# Designing a minibinder for ribosomal protein bS6

An aspartate in a loop near the target's N-terminus stands out at this site, ringed by arginines and a tyrosine from the starting binder. The target is small ribosomal subunit protein bS6 from Candidatus Niyogibacteria, and the binder has 79 residues.

Target sequence: MEKESDPRLYEISYLVKADDDQSAAVEAASVSGAIEKEHGIVTSQNSPVRKTLSYPVDGAKDGWWGWIKFMAKPEVLAAIEGELKEIKQIFRFSIFKINKADMAERPARKRRVVPVPPAEKTDIAEIDKKLEEMLGN

Starting binder: GEVTFEFEDDVLRARARSRRWRITLYFVRDKDGWELQAVRINGELKPMYGLRYPADASDEELAGFALLVLERLERKLNQ

Backbone model:
Amino acid sequence: MEKESDPRLYEISYLVKADDDQSAAVEAASVSGAIEKEHGIVTSQNSPVRKTLSYPVDGAKDGWWGWIKFMAKPEVLAAIEGELKEIKQIFRFSIFKINKADMAERPARKRRVVPVPPAEKTDIAEIDKKLEEMLGN
Amino acid sequence: GEVTFEFEDDVLRARARSRRWRITLYFVRDKDGWELQAVRINGELKPMYGLRYPADASDEELAGFALLVLERLERKLNQ
């Protein structure tokens, strides 16, 4: 059991009502905005894609499906869900913890390793550049 | 300072602790390798992207890369 909350990796899958790709992107930004408002960090996402629904939802025959992978502390998920439930353009969403089985790999729950020198071509200048960018922002 | 490397749920947590700094690096595994995606410094979590390590590397080599990043970061924070 962790003594302090570490961020965990999650995925949200969502379906939004939109008129076109541009308005769908606005709604996708509202989803990522809710995550970021609660200090989550978006790690990757798609551009939402138009899908014809098996049956109409709120009169709409189409929806836009999207996903966002993010890191967040477990205790903020309820706040994120609450914010998303207030967005009328969101038909559906689900948040779930990303599981090793989904990636065809299952590492030990918690294991420690002893480091060895990295492979021969480590670019110190690139490391320093990225660190300076992170600290300056 | 003490440094530890822990793997859990496709995430490597590389922690360094000194008198002034508590640092955690979060490397996330994907199909193409590992990428440093977040850094925590004294409780503040910040995104960071672009530092990757090969998927076919051993856990020990990845931890070695993480250690190098930790050492570079701590040096910069102490200046």

Every structure and outcome here comes from computer prediction, with no laboratory measurement. Each step alters the best design so far and is compared with it; only improvements carry forward.

## Step 1

Problem: What is the expected binding outcome of binder changes R40M, Y49H and K76R?

Solution: Probably much improved binding; all three carry forward. On strand 4, M40 gives up a salt bridge to target D6 but packs against target P7 and removes a positive charge near target K73, possibly easing repulsion. Loop residue H49 loses a hydrogen bond to target V42, while helix residue R76 retains only target E132 as a partner. No change can be credited alone.

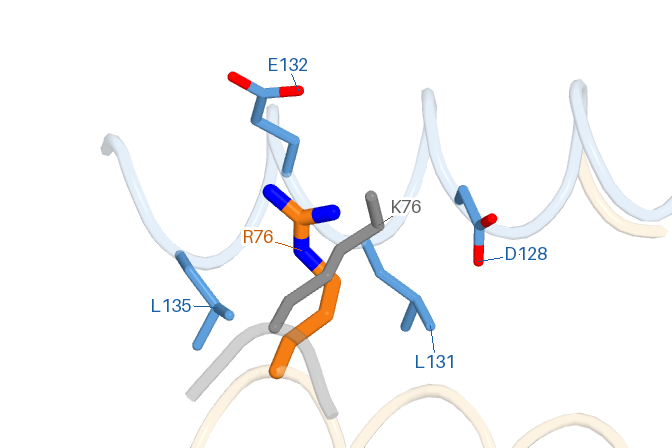
K76R beside target D128, L131, E132 and L135, with the old side chain gray, the new orange and the target blue. Dashes in these pictures mark polar contacts in a single prediction; the text follows the consensus of the predictions, so the two can differ.

## Step 2

Problem: Which label fits Q37L, M40D and K46R: beneficial, detrimental or neutral?

Solution: Detrimental, by prediction. Binder strand residues L37 and R46 still meet target T43 and M134, respectively, but D40 loses the packing against target P7. A short, charged side chain may suit that nonpolar ring poorly.

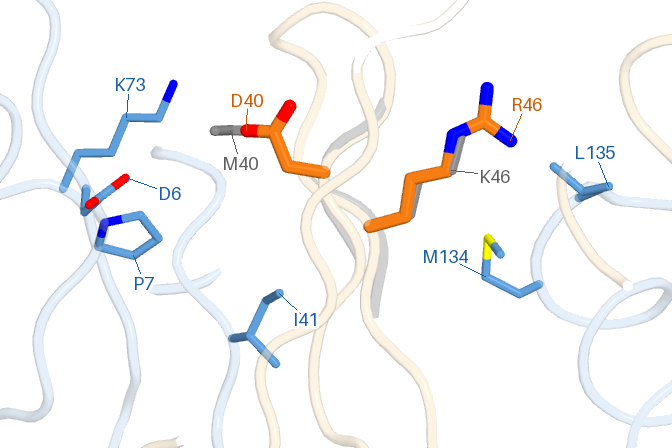
M40D and K46R with target D6, P7, K73 and M134.

## Step 3

Problem: What is the verdict on F7D, E60K and R72G?

Solution: Predicted to be detrimental. On strand 1, D7 trades packing on target V113 for polar bonds to target R109 and R111. In the helix, K60 keeps its backbone bond to target V116, but G72 abandons target I124, I127 and D128. Glycine may also loosen the helix.

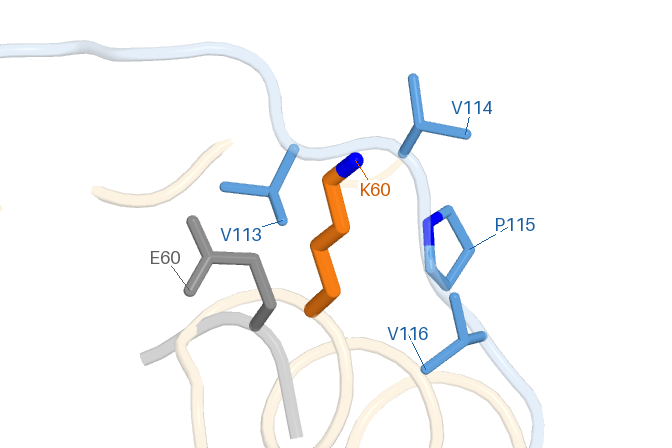
E60K beside target V113, V114, P115 and V116.

## Step 4

Problem: Would E6Y, R17A and L51D be worth keeping?

Solution: No, predicted binding declines. Binder Y6 still rests against target K110, and position 17 has no lasting contact either way. On strand 6, D51 replaces packing against target E126, I127 and K130 with a salt bridge to that lysine, perhaps poor compensation for lost nonpolar contact.

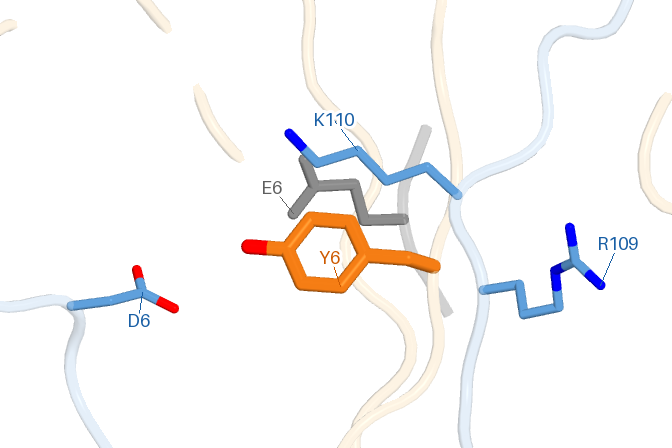
E6Y near target D6, R109 and K110.

## Step 5

Problem: Does binding survive E6I, A63L and L77F intact?

Solution: No, it is expected to weaken. In the binder's helix, L63 reaches target V113 as well as P115, but F77 only grazes target L135, where leucine packs. Strand residue I6 loses target K110. These losses may outweigh the added reach.

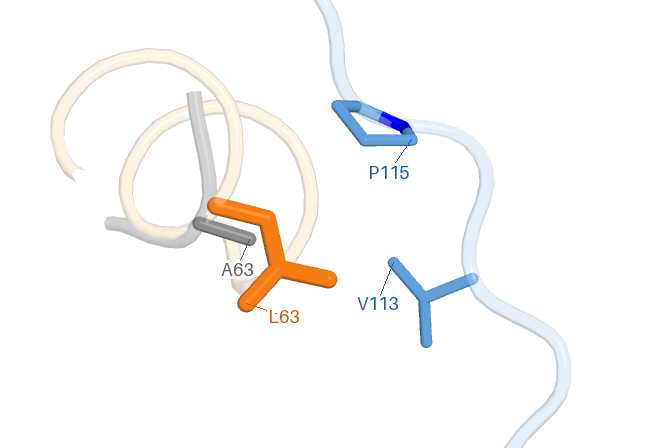
A63L beside target V113 and P115.

## Step 6

Problem: What outcome is expected from L51I and F65Q?

Solution: Probably unchanged binding, so neither stays. Binder I51 remains nonpolar and still covers target I127 and K130. Helix residue Q65 leaves target I127 but meets target P118 and hydrogen-bonds to target T122, plausibly an even trade.

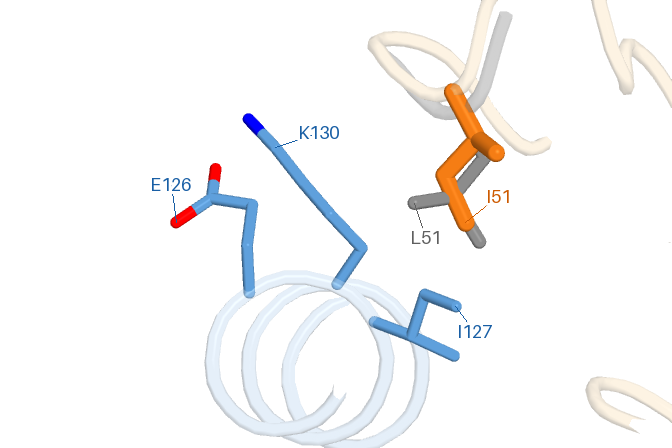
L51I beside target E126, I127 and K130.

## Step 7

Problem: Are F5W, D59K and A63F together beneficial, detrimental or neutral?

Solution: Strongly detrimental in the prediction. Strand residue W5 loses target P115, while helix residue F63 covers target V113 and P115. Binder K59 swaps target V113 for a salt bridge with target E105. Enlarging both side chains around the same proline may crowd it.

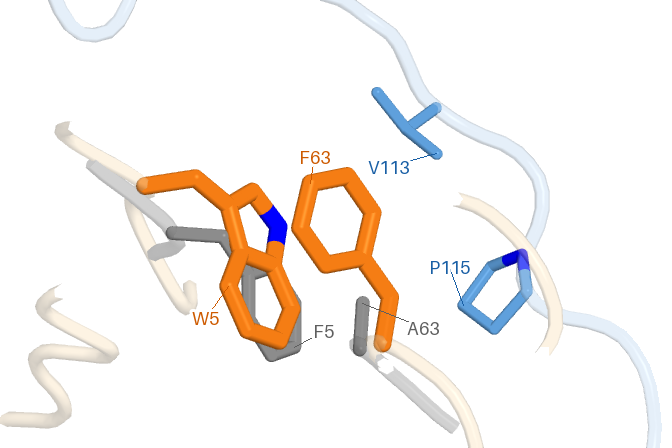
F5W and A63F with target V113 and P115.

## Step 8

Problem: What is the verdict on R13D and P47L?

Solution: Predicted to be very detrimental. The binder shifts position. On strand 2, D13 loses the salt bridge to target D6, whose charge it now shares, and binder Y26 loses its hydrogen bond there. On strand 5, L47 leaves target I41. Either change could drive the shift.

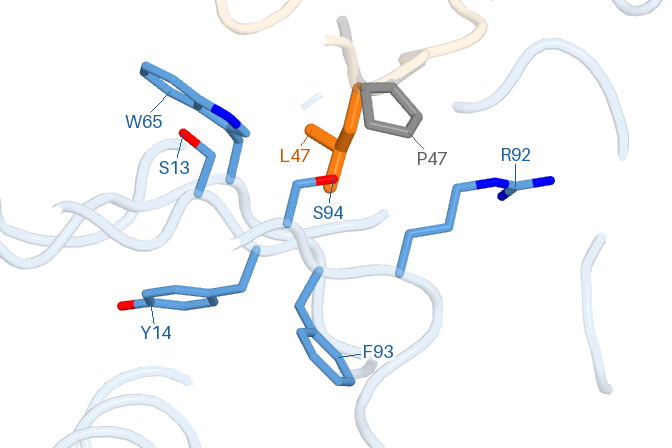
P47L, with the old binder laid onto the new pose, near target Y14, W65 and F93.

## Step 9

Problem: If adopted, would R15N and V28Y be worth keeping?

Solution: No, computed binding declines. On strand 3, Y28 gains packing against target T43, but on strand 2, the shorter, uncharged N15 loses the salt bridge to target D6. That charge pairing may matter more.

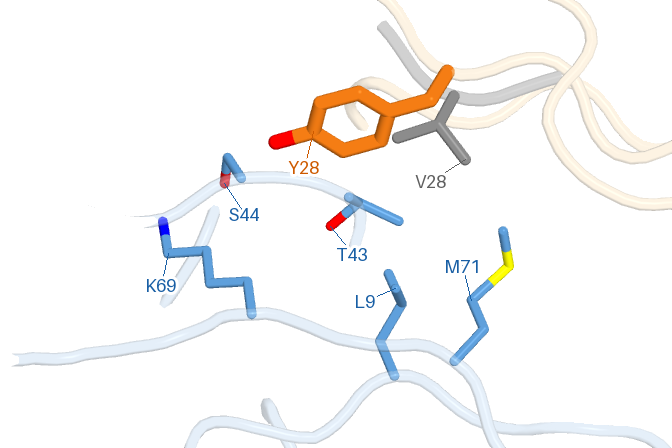
V28Y near target L9, T43 and M71.

## Step 10

Problem: Does binding come through E2Y intact?

Solution: No, predicted binding weakens. This binder loop position has no lasting target contact before or after, and binder L68 gains packing against target T122. The contacts do not explain the decline.

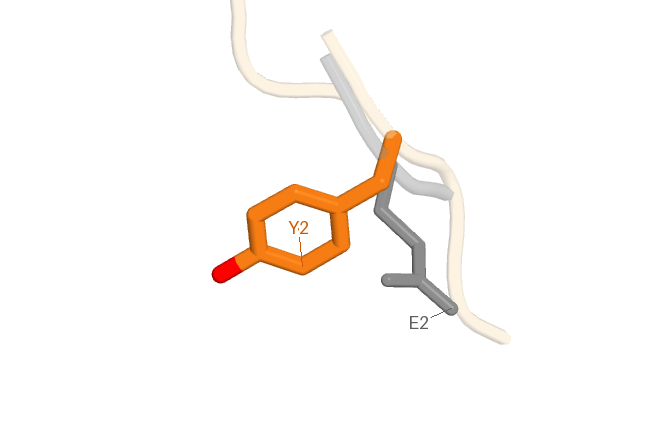
E2Y, with no target residue close enough to draw.

## Step 11

Problem: What is the expected outcome of E8P, D9S and A63P?

Solution: Probably much diminished binding. Binder P8 exchanges a salt bridge with target R8 for packing on target M103, and loop residue S9 loses target N99. Binder P63 moves from target P115 to V113. Proline lacks a backbone hydrogen-bond donor, so it may disturb both strand 1 and the helix.

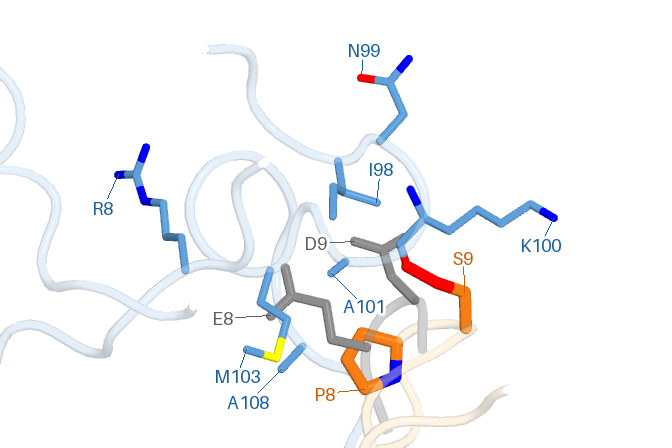
E8P and D9S near target R8, N99 and M103.

## Step 12

Problem: Which label fits A38V: beneficial, detrimental or neutral?

Solution: Beneficial, by prediction, and it carries forward. Alanine on strand 4 only brushes target I41 and M71, whereas valine packs against both. Its extra methyl groups probably fill space over these nonpolar strand residues.

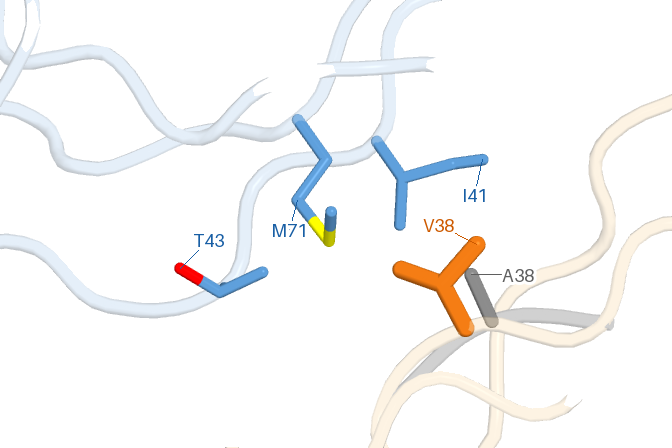
A38V beside target I41, T43 and M71.

## Step 13

Problem: What is the verdict on E60R?

Solution: Neutral in the prediction, so it is dropped. This binder helix position keeps its packing and backbone hydrogen bond with target V116. A bond between backbones needs no particular side-chain charge, which may explain the tolerance.

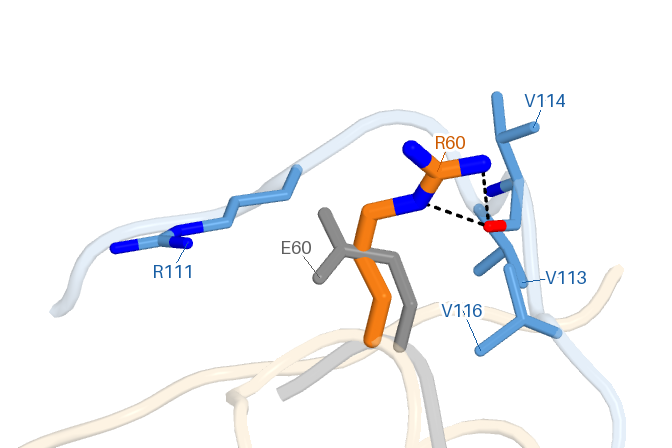
E60R near target V113, V114 and V116.

## Step 14

Problem: Would M48L be worth keeping?

Solution: Not especially; predicted binding barely changes, and methionine stays. In this binder loop, leucine loses target L131 but still lies against target K130 and M134, apparently preserving enough nonpolar contact.

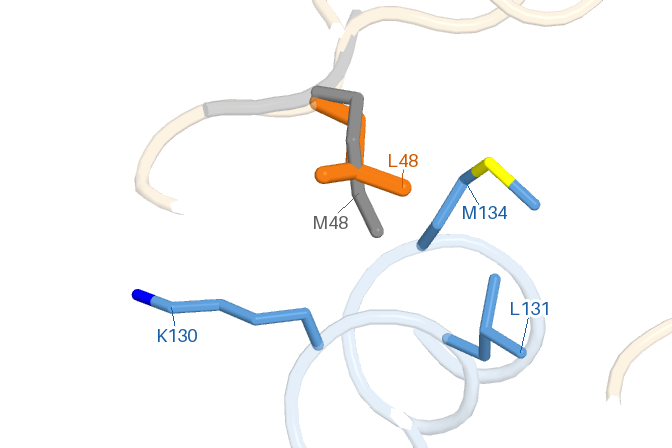
M48L beside target K130, L131 and M134.

## Step 15

Problem: Does binding survive E6Y, R13W and L45D intact?

Solution: No, modelled binding weakens sharply, and the binder shifts. Binder Y6 and W13 lose salt bridges to target K110 and D6, respectively. On strand 5, charged D45 leaves nonpolar target P7 and I41, while binder Y26 loses target D6 and M71. The resemblance to step 8 suggests that binder R13 helps set the pose, though neither step isolates it.

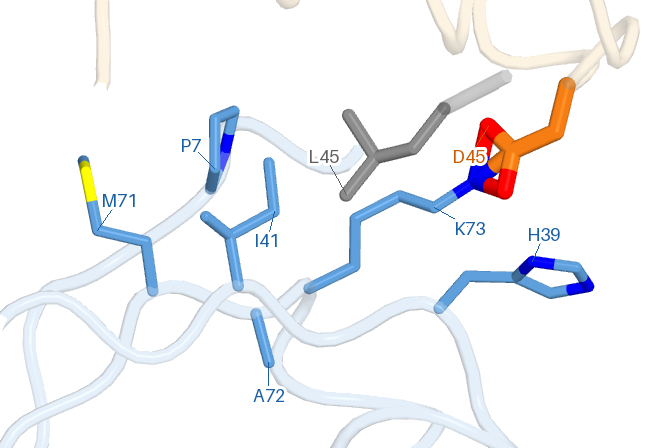
L45D near target P7, I41 and M71.

## Step 16

Problem: What binding outcome is expected from E8R and L67Y?

Solution: Probably improved binding; both are kept. On strand 1, the new arginine forfeits a salt bridge with target R8 and sits near that like charge. However, it pairs with target D102, hydrogen-bonds to the backbones of target A101 and R106, and packs against target A101 and A108. Helix residue Y67 only grazes target P115, where leucine packs. The new network may outweigh the losses, but neither change is tested alone.

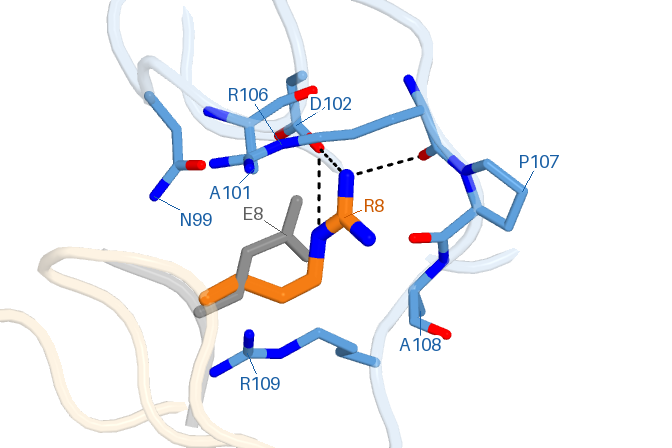
E8R among target N99, A101, D102, R106 and A108.

## The resulting design

The overall best design comes from step 16. It carries E8R, A38V, R40M, Y49H, L67Y and K76R, has a confidently modelled interface, and is predicted to bind far better than the start.

Final binder: GEVTFEFRDDVLRARARSRRWRITLYFVRDKDGWELQVVMINGELKPMHGLRYPADASDEELAGFAYLVLERLERRLNQ

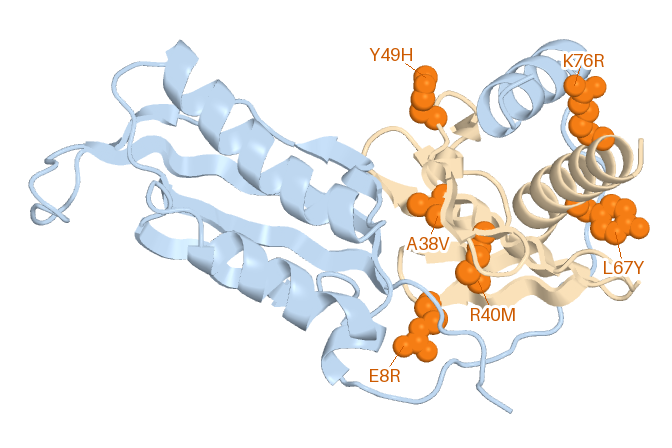
The final complex, target pale blue and binder pale orange, with side chains that differ from the start as orange spheres.

## What does this target want from a binder?

The predictions favor arginines at binder positions 13 and 15, with Y26, around target D6. Next to them, they favor nonpolar V38, M40, L45 and P47 over the patch formed by target P7, I41 and M71. Only valine's benefit is isolated.

Along the target's C-terminal helix, the favored design places nonpolar side chains at binder positions 48, 51, 73 and 77, with arginines at 72 and 76 facing target D128 and E132. Against the long target loop, it keeps binder F5 and a small A63 at target P115, binder F7 at target V113, and an arginine at position 8 reaching target D102.

The predictions tolerate M48L and E60R. They disfavor E2Y, for unclear reasons, and combinations that strip arginines from around target D6, put aspartate on nonpolar contacts, enlarge binder position 63, or introduce proline or glycine into the binder's helix.